The surface that the binder covers on this target, a DNA-binding response regulator from the Terrabacteria group, has two parts: an exposed β-strand with a helix beside it, and a helical patch toward the C-terminus. The binder is an 82-residue minibinder. Structures and outcomes alike are computed, so each verdict reflects a prediction rather than an experiment.

Target sequence: MGDTVIRVLLNVSSPALRAGLSALLASDDEIRVINPSPEDIDEADVVLTSASYASSPTDEAGVPPSAGILFLSDDPLNVREMRRAHRAWGVLPTDASAEELTAAVHALSQGLIVGTAALLFESEDEPLERGPLTERESEVLGLLAKGLANKQIAAALGISEHTVKFHVSSIYTKLNVTNRAEAVSEGLRGGWIAL

Starting design: DDDDDDEFFIILRGKDGGGPYFYDDDNDVFYFPADDDDDDDDEDFRERFGDRFSKRILRVIRRFLKLVKKSGTFFVVIARRR

Backbone model:
């Protein structure tokens, strides 16, 4: 097992928030919060920011290109624009727990992109769980039944392909199926769609 | 650099979706059941997934599986294809 310590820089303006985040991260002995100094910022593996970037998450100044960026935000981020940054990134709500924060730090240190479904895909009425399909999920399932590929569905609905994949995953979970043919069959049987 | 061919999703099924592990080739999505959360099963977990994911990525996946199981909050993980 690797024993590399993940160095986290807290880029937050409030001293109280910084102290709270540092305490939450201290629960994981593989994580070390580093001081915000010019020489230490280049050594960060992950930069945690509470700054709100309404136009582009890639505009975080002073962050090394190799560092992952963890955004604490209650507003969804634009996943397509974050892909252009060519770095790991994540988004968690501002009330994230210590366990959620540490898991995200570990993910970003491995080059992964992570987030809650609500923040990544802009509008989820329900988490991925058993239950009725949402209107958007029924719409996606209808397009799946027509044979459209995910890129075609994304174009038809004006959403990203990542968002389509999330909706497909939610449909599979809610209908307890493992492939497209089963999803369409179950959608017809259960009355979620009509061809 | 068309990005979708270089990525796949890792979907961590919620606590009532404990179906089997599977790979959806049409969408490049791995599904992990949230009910396999025993730390003593590290070797079994690596045996099932070790050819697909590094040891450190598998540890990340296990952390998120525990979160989904405990809280019900759904997380999405996106990884680059090897």
């Amino acid at each position: 097992m690797g024993d590399t310590v993940i160095r986290v820089l807290l880029n937050v303006s409030s001293p109280a928030l910084r102290a709270g985040l540092s305490a939450l991260l201290a629960s994981d002995d593989e994580i070390r919060v580093i001081n915000p100094s010019p020489e230490d910022i280049d050594e960060a593996d992950v930069v945690l920011t509470s700054a709100s970037y309404a136009s582009s998450p890639t505009d975080e100044a002073g962050v090394p290109p190799s560092a992952g960026i963890l955004f604490l935000s209650d507003d969804p981020l634009n996943v397509r624009e974050m892909r252009r940054a060519h770095r790991a990134w994540g988004v968690l709500p501002t009330d994230a727990s210590a366990e959620e924060l540490t898991a995200a730090v570990h993910a970003l240190s491995q080059g992964l992109i992570v987030g809650t479904a609500a923040l990544l895909f802009e509008s989820e009425d329900e988490p991925l769980e058993r239950g009725p399909l949402t209107e958007r999920e029924s719409e996606v399932l209808g397009l799946l039944a027509k044979g459209l590929a995910n890129k075609q569905i994304a174009a038809a609905l004006g959403i990203s392909e990542h968002t389509v994949k999330f909706h497909v995953s939610s449909i599979y979970t809610k209908l307890n199926v493992t492939n497209r043919a089963e999803a369409v069959s179950e959608g017809l049987r259960g009355g979620w769609i009509a061809l | 650099d068309d990005d979708d061919d270089d990525e796949f999703f890792i979907i961590l099924r919620g606590k009532d979706g404990g179906g089997p592990y599977f790979y959806d080739d049409d969408n490049d999505v791995f599904y992990f059941p949230a009910d396999d959360d025993d730390d003593d099963d590290d070797e079994d977990f690596r045996e099932r997934f070790g050819d697909r994911f590094s040891k450190r990525i598998l540890r990340v996946i296990r952390r998120f599986l525990k979160l989904v199981k405990k809280s019900g909050t759904f997380f999405v993980v996106i990884a680059r294809r090897r």

At the start, the binder's fourth strand pairs with the target strand spanning I113 to T116. Its second helix lies along the target from E99 to L112, while its other strands and loops reach the target's helical patch around H162 and S169. This is the first working design, and each candidate is made from the current working design and compared with it.

Candidate 1, F9V/F64V, is predicted to bind far worse. In the first strand, F9 rests against the target's F121, H162 and K165, whereas valine finds no lasting partner. In the second helix, V64 still touches target A103 but trades V114 for A107, and the binder sits differently. Removing two large rings probably leaves the interface underfilled, though their separate contributions are unknown.

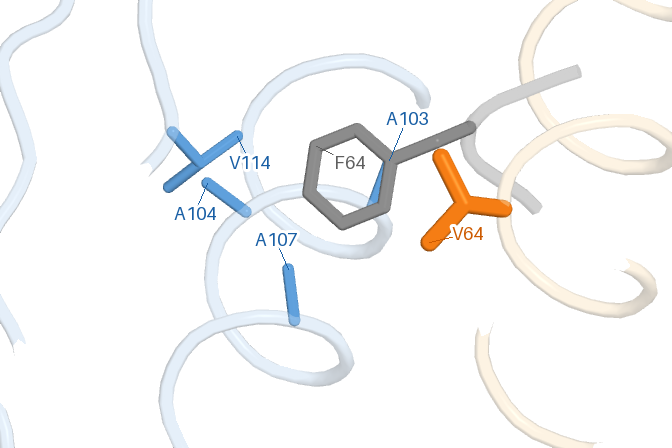
F64V is shown near target A103, A104, A107 and V114, with the old side chain gray, the new one orange and the target's residues blue. In every panel, a dashed line is a polar contact in that particular model; the discussion ignores those that don't recur across predictions.

Candidate 2 carries I78Y and comes out behind in the prediction. This fourth-strand position keeps its backbone hydrogen bond and packing with target I113, and the ring also reaches target H162. Elsewhere, binder F9 loses target F121 and binder Y31 loses target Y172, which may outweigh the gain. The starting design stays.

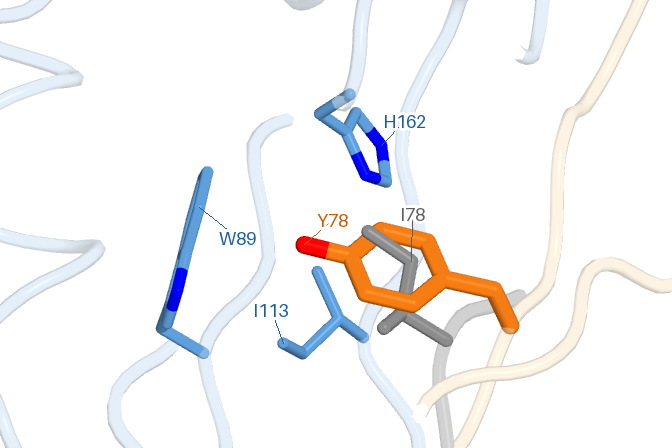
I78Y is shown with target W89, I113 and H162.

With I57E/T73R, candidate 3, predicted binding is about the same, and neither substitution is kept. Glutamate in the second helix lies against target L112 as isoleucine does. In the loop before the fourth strand, T73 only grazes target E100 and T116, while arginine packs against both and forms salt bridges with target D95 and E100. Exposed salt bridges often yield little, because water already solvates both partners well.

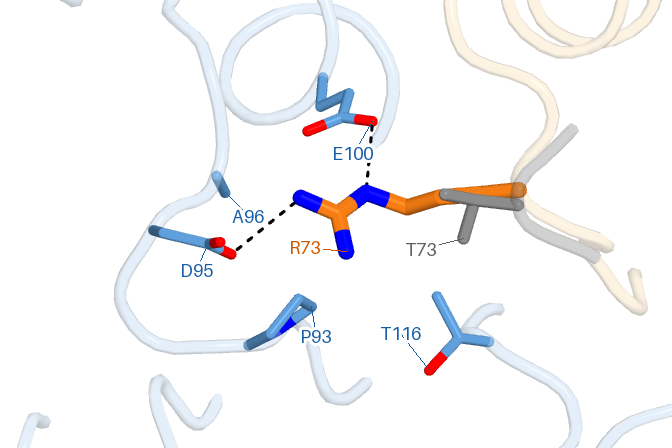
T73R appears with target D95, E100 and T116.

Candidate 4, Y31R/F74D, is computed to be favorable and becomes the working design. In the third strand, Y31 hydrogen-bonds to target S169 and packs against it and Y172; arginine has no persistent contact. Loop residue D74 keeps the backbone hydrogen bond to target A117 but gives up the ring's packing against A117, L128 and F166. Meanwhile, binder I11 and R13 settle against target F166, and R13 bonds to target S170. This rearrangement may explain the gain, which cannot be assigned to either substitution alone.

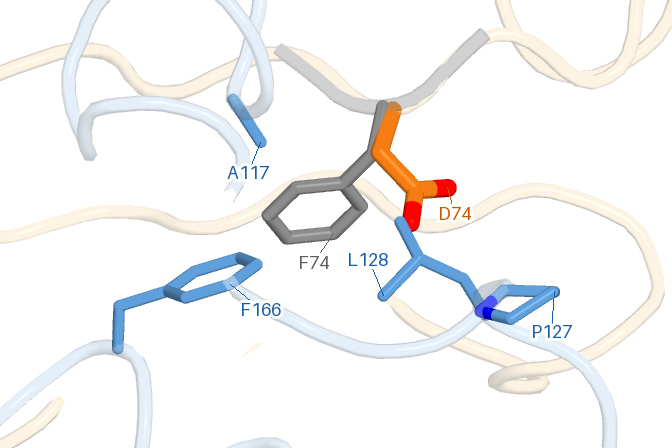
F74D is drawn beside target A117, P127, L128 and F166.

Candidate 5, D1E/F9I, leaves the prediction essentially level and is set aside. The binder's N-terminal glutamate gains a salt bridge with target K151. Isoleucine at position 9 loses target F121 but retains H162 and K165, suggesting that a sufficiently large aliphatic side chain can do much of the ring's work.

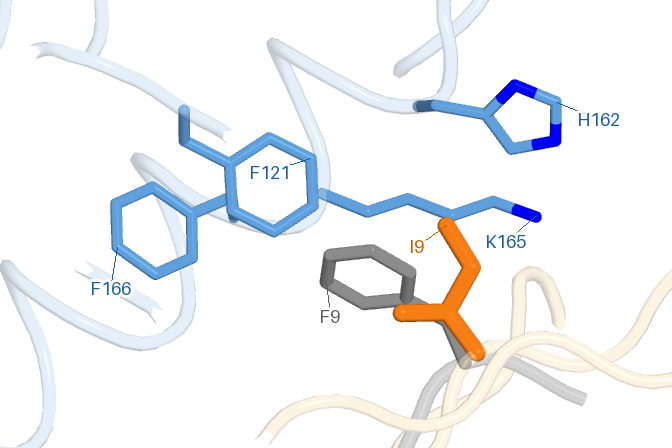
F9I is shown among target F121, H162, K165 and F166.

For F75H, candidate 6, predicted binding is weaker. In the fourth strand, phenylalanine packs against target E100 and T116. Histidine keeps T116 but meets E100 through a hydrogen bond, while binder Y21 and Y23 lose their bonds to target T173 and S169, respectively. A polar contact seems a poor exchange for a broad nonpolar face here.

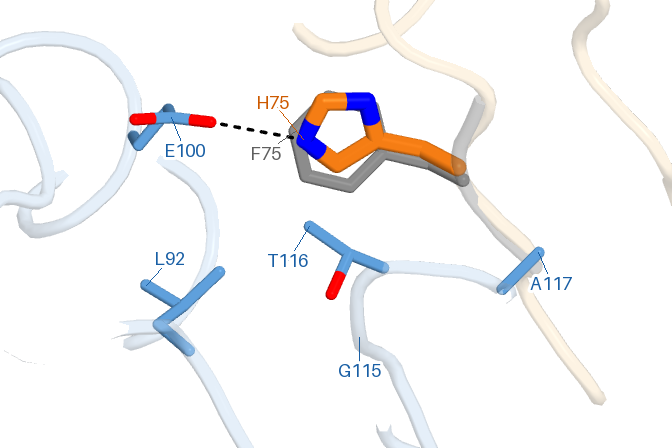
F75H appears with target L92, E100 and T116.

Candidate 7 repeats I78Y, comes out ahead in the prediction and is carried forward. Tyrosine again adds target H162 to its I113 contacts, and binder F9 again loses target F121. This time binder D6 replaces E7 as a hydrogen-bond partner of H162, binder F8 meets target L112, and binder R31 bonds to target N176. Only Y31R/F74D distinguishes this candidate from candidate 2, so the value of the tyrosine depends on the rest of the binder.

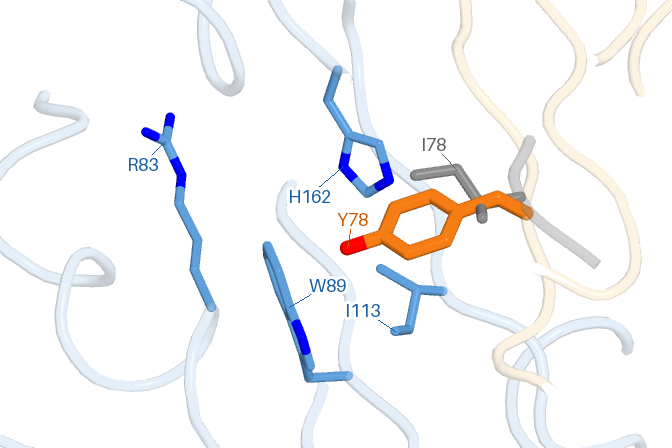
I78Y is drawn with target R83, W89, I113 and H162.

Candidate 8, N27D/V29P, is predicted to bind better and takes over as the working design. Both positions lie in the loop between the second and third strands. N27 hydrogen-bonds to target N150 and touches V168; aspartate instead lies against A149 and N150, with hydrogen bonds involving the backbone, despite the like charge of target E161 nearby. Proline keeps valine's contact with target Y172 but not T178. Because proline restricts the backbone, it may help hold the loop in place, although the two effects are not separated.

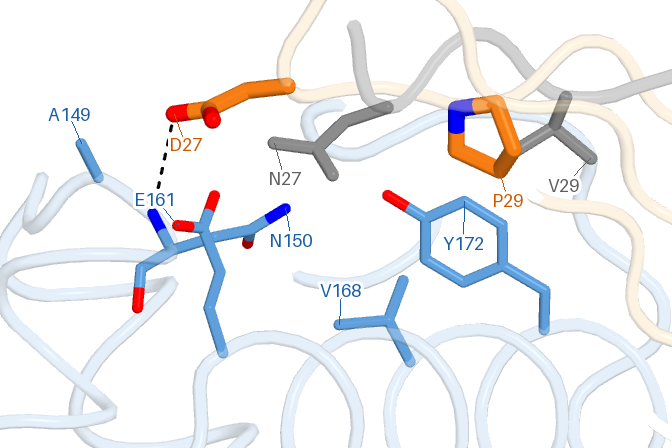
N27D/V29P is shown near target A149, N150, E161, V168 and Y172, with the old binder laid onto the new pose.

Candidate 9, L67S/Y78N, falls far behind in the prediction. In the second helix, L67 lies across target E99 and E100, while serine only brushes E100. N78 preserves the backbone bond to target I113 but loses the packing against I113 and H162. Strand pairing apparently cannot make up for the side-chain surface lost at the two sites.

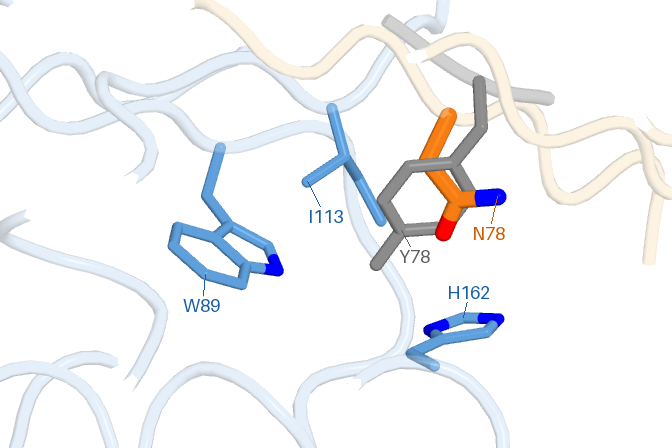
Y78N appears beside target W89, I113 and H162.

Candidate 10, P29V/R80K, is computed to be unfavorable. Valine still touches target Y172, and lysine in the fourth strand reproduces arginine's hydrogen bond to the backbone of target R83 and its packing against R83 and I113. Elsewhere, contacts are both gained and lost. The local contacts do not explain the result, though a loop without its proline may be less well ordered.

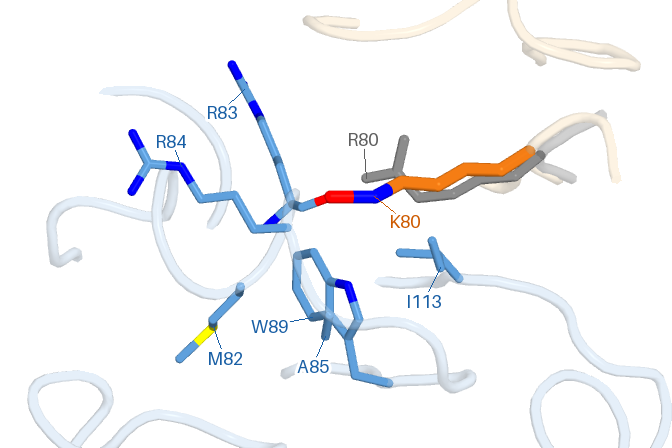
R80K is drawn with target R83, W89 and I113.

With L67A/F75Q, candidate 11, predicted binding is much weaker. The binder can no longer be placed reliably, so the new contacts are unknown. In the working design, L67 and F75 both press on target E100, with E99 and T116 as their respective other partners. Shrinking one and making the other polar plausibly undermines a shared anchor.

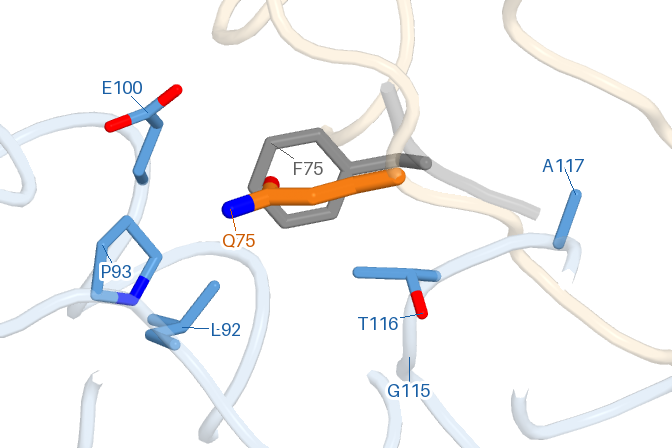
F75Q is shown near target L92, E100 and T116.

Candidate 12, F75M/Y78N, is predicted to bind far worse, again with no trustworthy arrangement of the complex. The fourth strand loses two rings, one covering target E100 and T116, the other I113 and H162. Methionine is nonpolar but flexible, and asparagine is short and polar. Since Y78N also occurs in candidate 9, methionine need not be the cause.

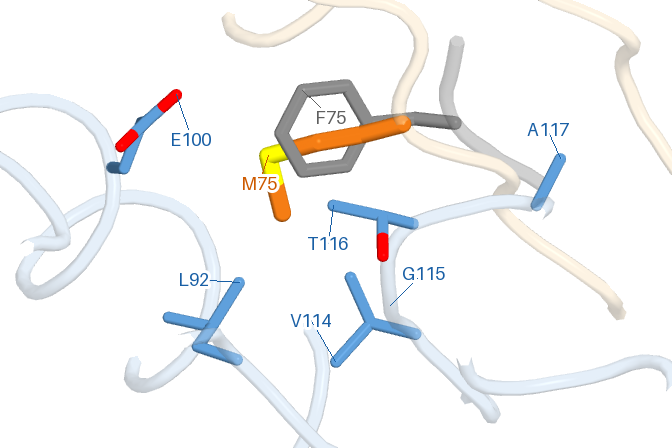
F75M appears with target L92, E100, V114 and T116.

Candidate 13, P20I, scores above the working design in the prediction and replaces it. Neither residue at this second-strand position makes a sustained contact with the target. Binder R13 regains target F166 and binder R31 regains target N176, while salt bridges to target E30 and E99 disappear. The benefit may be indirect: isoleucine suits a β-strand, whereas proline lacks the backbone NH used in sheet pairing.

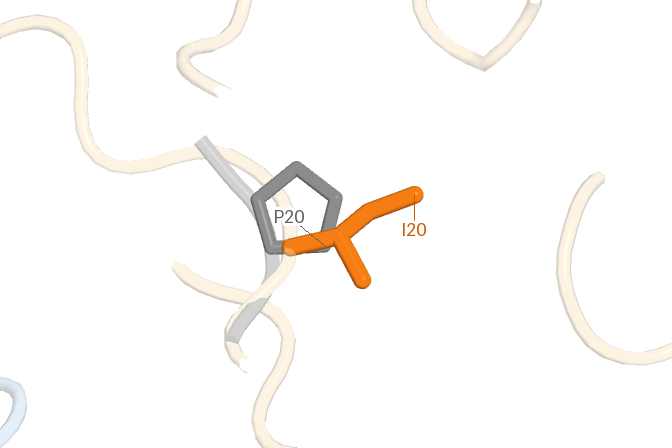
P20I is shown with no target residue close enough to be drawn.

Candidate 14, D3R, makes no appreciable difference to predicted binding and is not retained. In the N-terminal loop, aspartate packs and hydrogen-bonds with target E161 and H162. Arginine lets go of both, and binder D4 loses its salt bridge to target K151. Either these contacts are worth little, or relief of the repulsion from E161 offsets their loss.

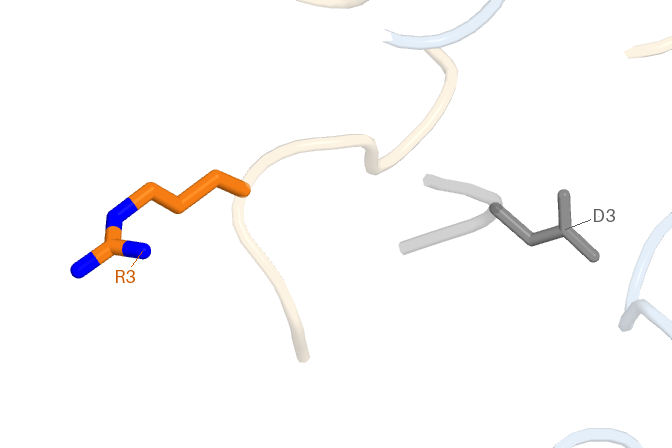
D3R is shown with the old binder laid onto the new pose and no target residue near enough to draw.

For R63H, candidate 15, the prediction is roughly a tie, so arginine stays. From the second helix, R63 forms a salt bridge with target D28, bonds to H106 and packs against A103 and H106. Histidine retains only A103. New contacts, from binder R59 to target E30 and binder F75 to target L92, may compensate.

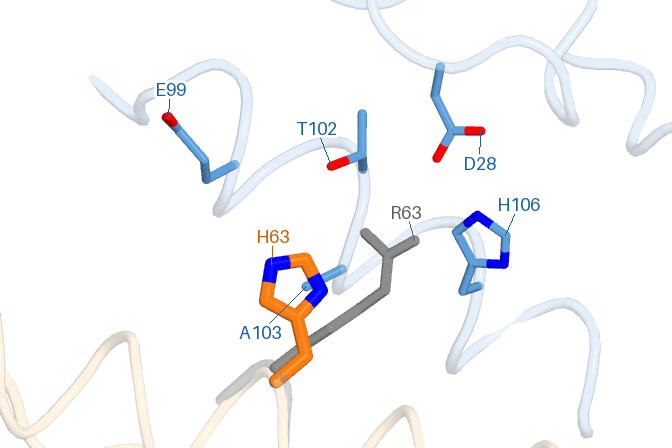
R63H is drawn with target D28, A103 and H106.

Candidate 16, D1L/V76A, is predicted to bind about as well as the working design and is not adopted. The binder's first residue loses only glancing contacts with target K151 and E161. In the fourth strand, alanine keeps the backbone bond to target G115 and the contact with F121 but no longer reaches L120. Binder F9 regains target F121, perhaps making up for the smaller side chain.

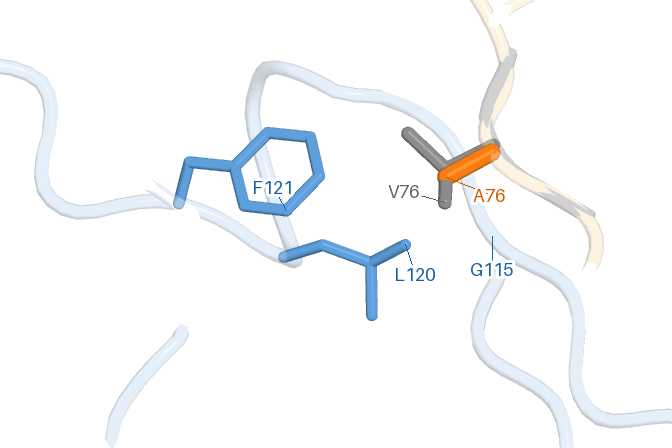
V76A appears beside target G115, L120 and F121.

The best design overall is candidate 13, which carries P20I/N27D/V29P/Y31R/F74D/I78Y. It is predicted to bind far better than the starting design, and its interface is modelled with confidence.

Final design: DDDDDDEFFIILRGKDGGGIYFYDDDDDPFRFPADDDDDDDDEDFRERFGDRFSKRILRVIRRFLKLVKKSGTDFVVYARRR

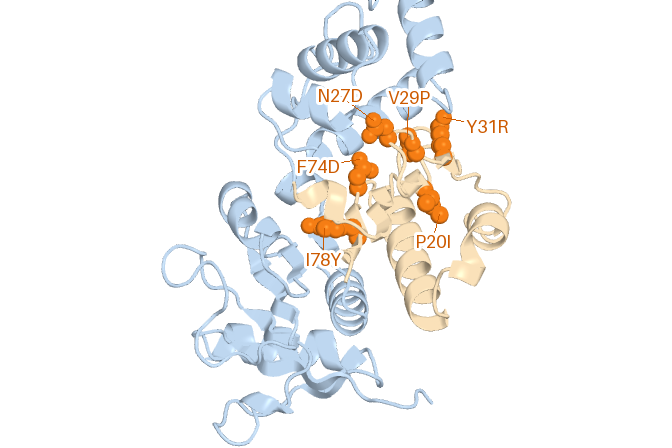
The whole final complex is shown with the target pale blue, the binder pale orange and the side chains that differ from the start as orange spheres.

On this target, the predictions favor a binder strand whose positions 74, 76 and 78 pair with the backbone of target A117, G115 and I113, supported by large side chains. The clearest preference is for phenylalanine over histidine at binder position 75. Paired substitutions also point to nonpolar bulk at 9, 64 and 67, while tyrosine at 78 helps once Y31R/F74D is present. Against the target's helical patch, the favored binder has D27 and P29 in the loop that meets target N150 and Y172, with a strand-friendly isoleucine at 20, away from the interface.

Binder positions 1, 3, 57, 63, 73 and 76 appear to tolerate the changes tried, and the candidates that add salt bridges at 1 or 73 bring no predicted gain. The main thing to avoid is replacing the large side chains at 9, 64, 67, 75 and 78 with small or polar ones, especially two at a time.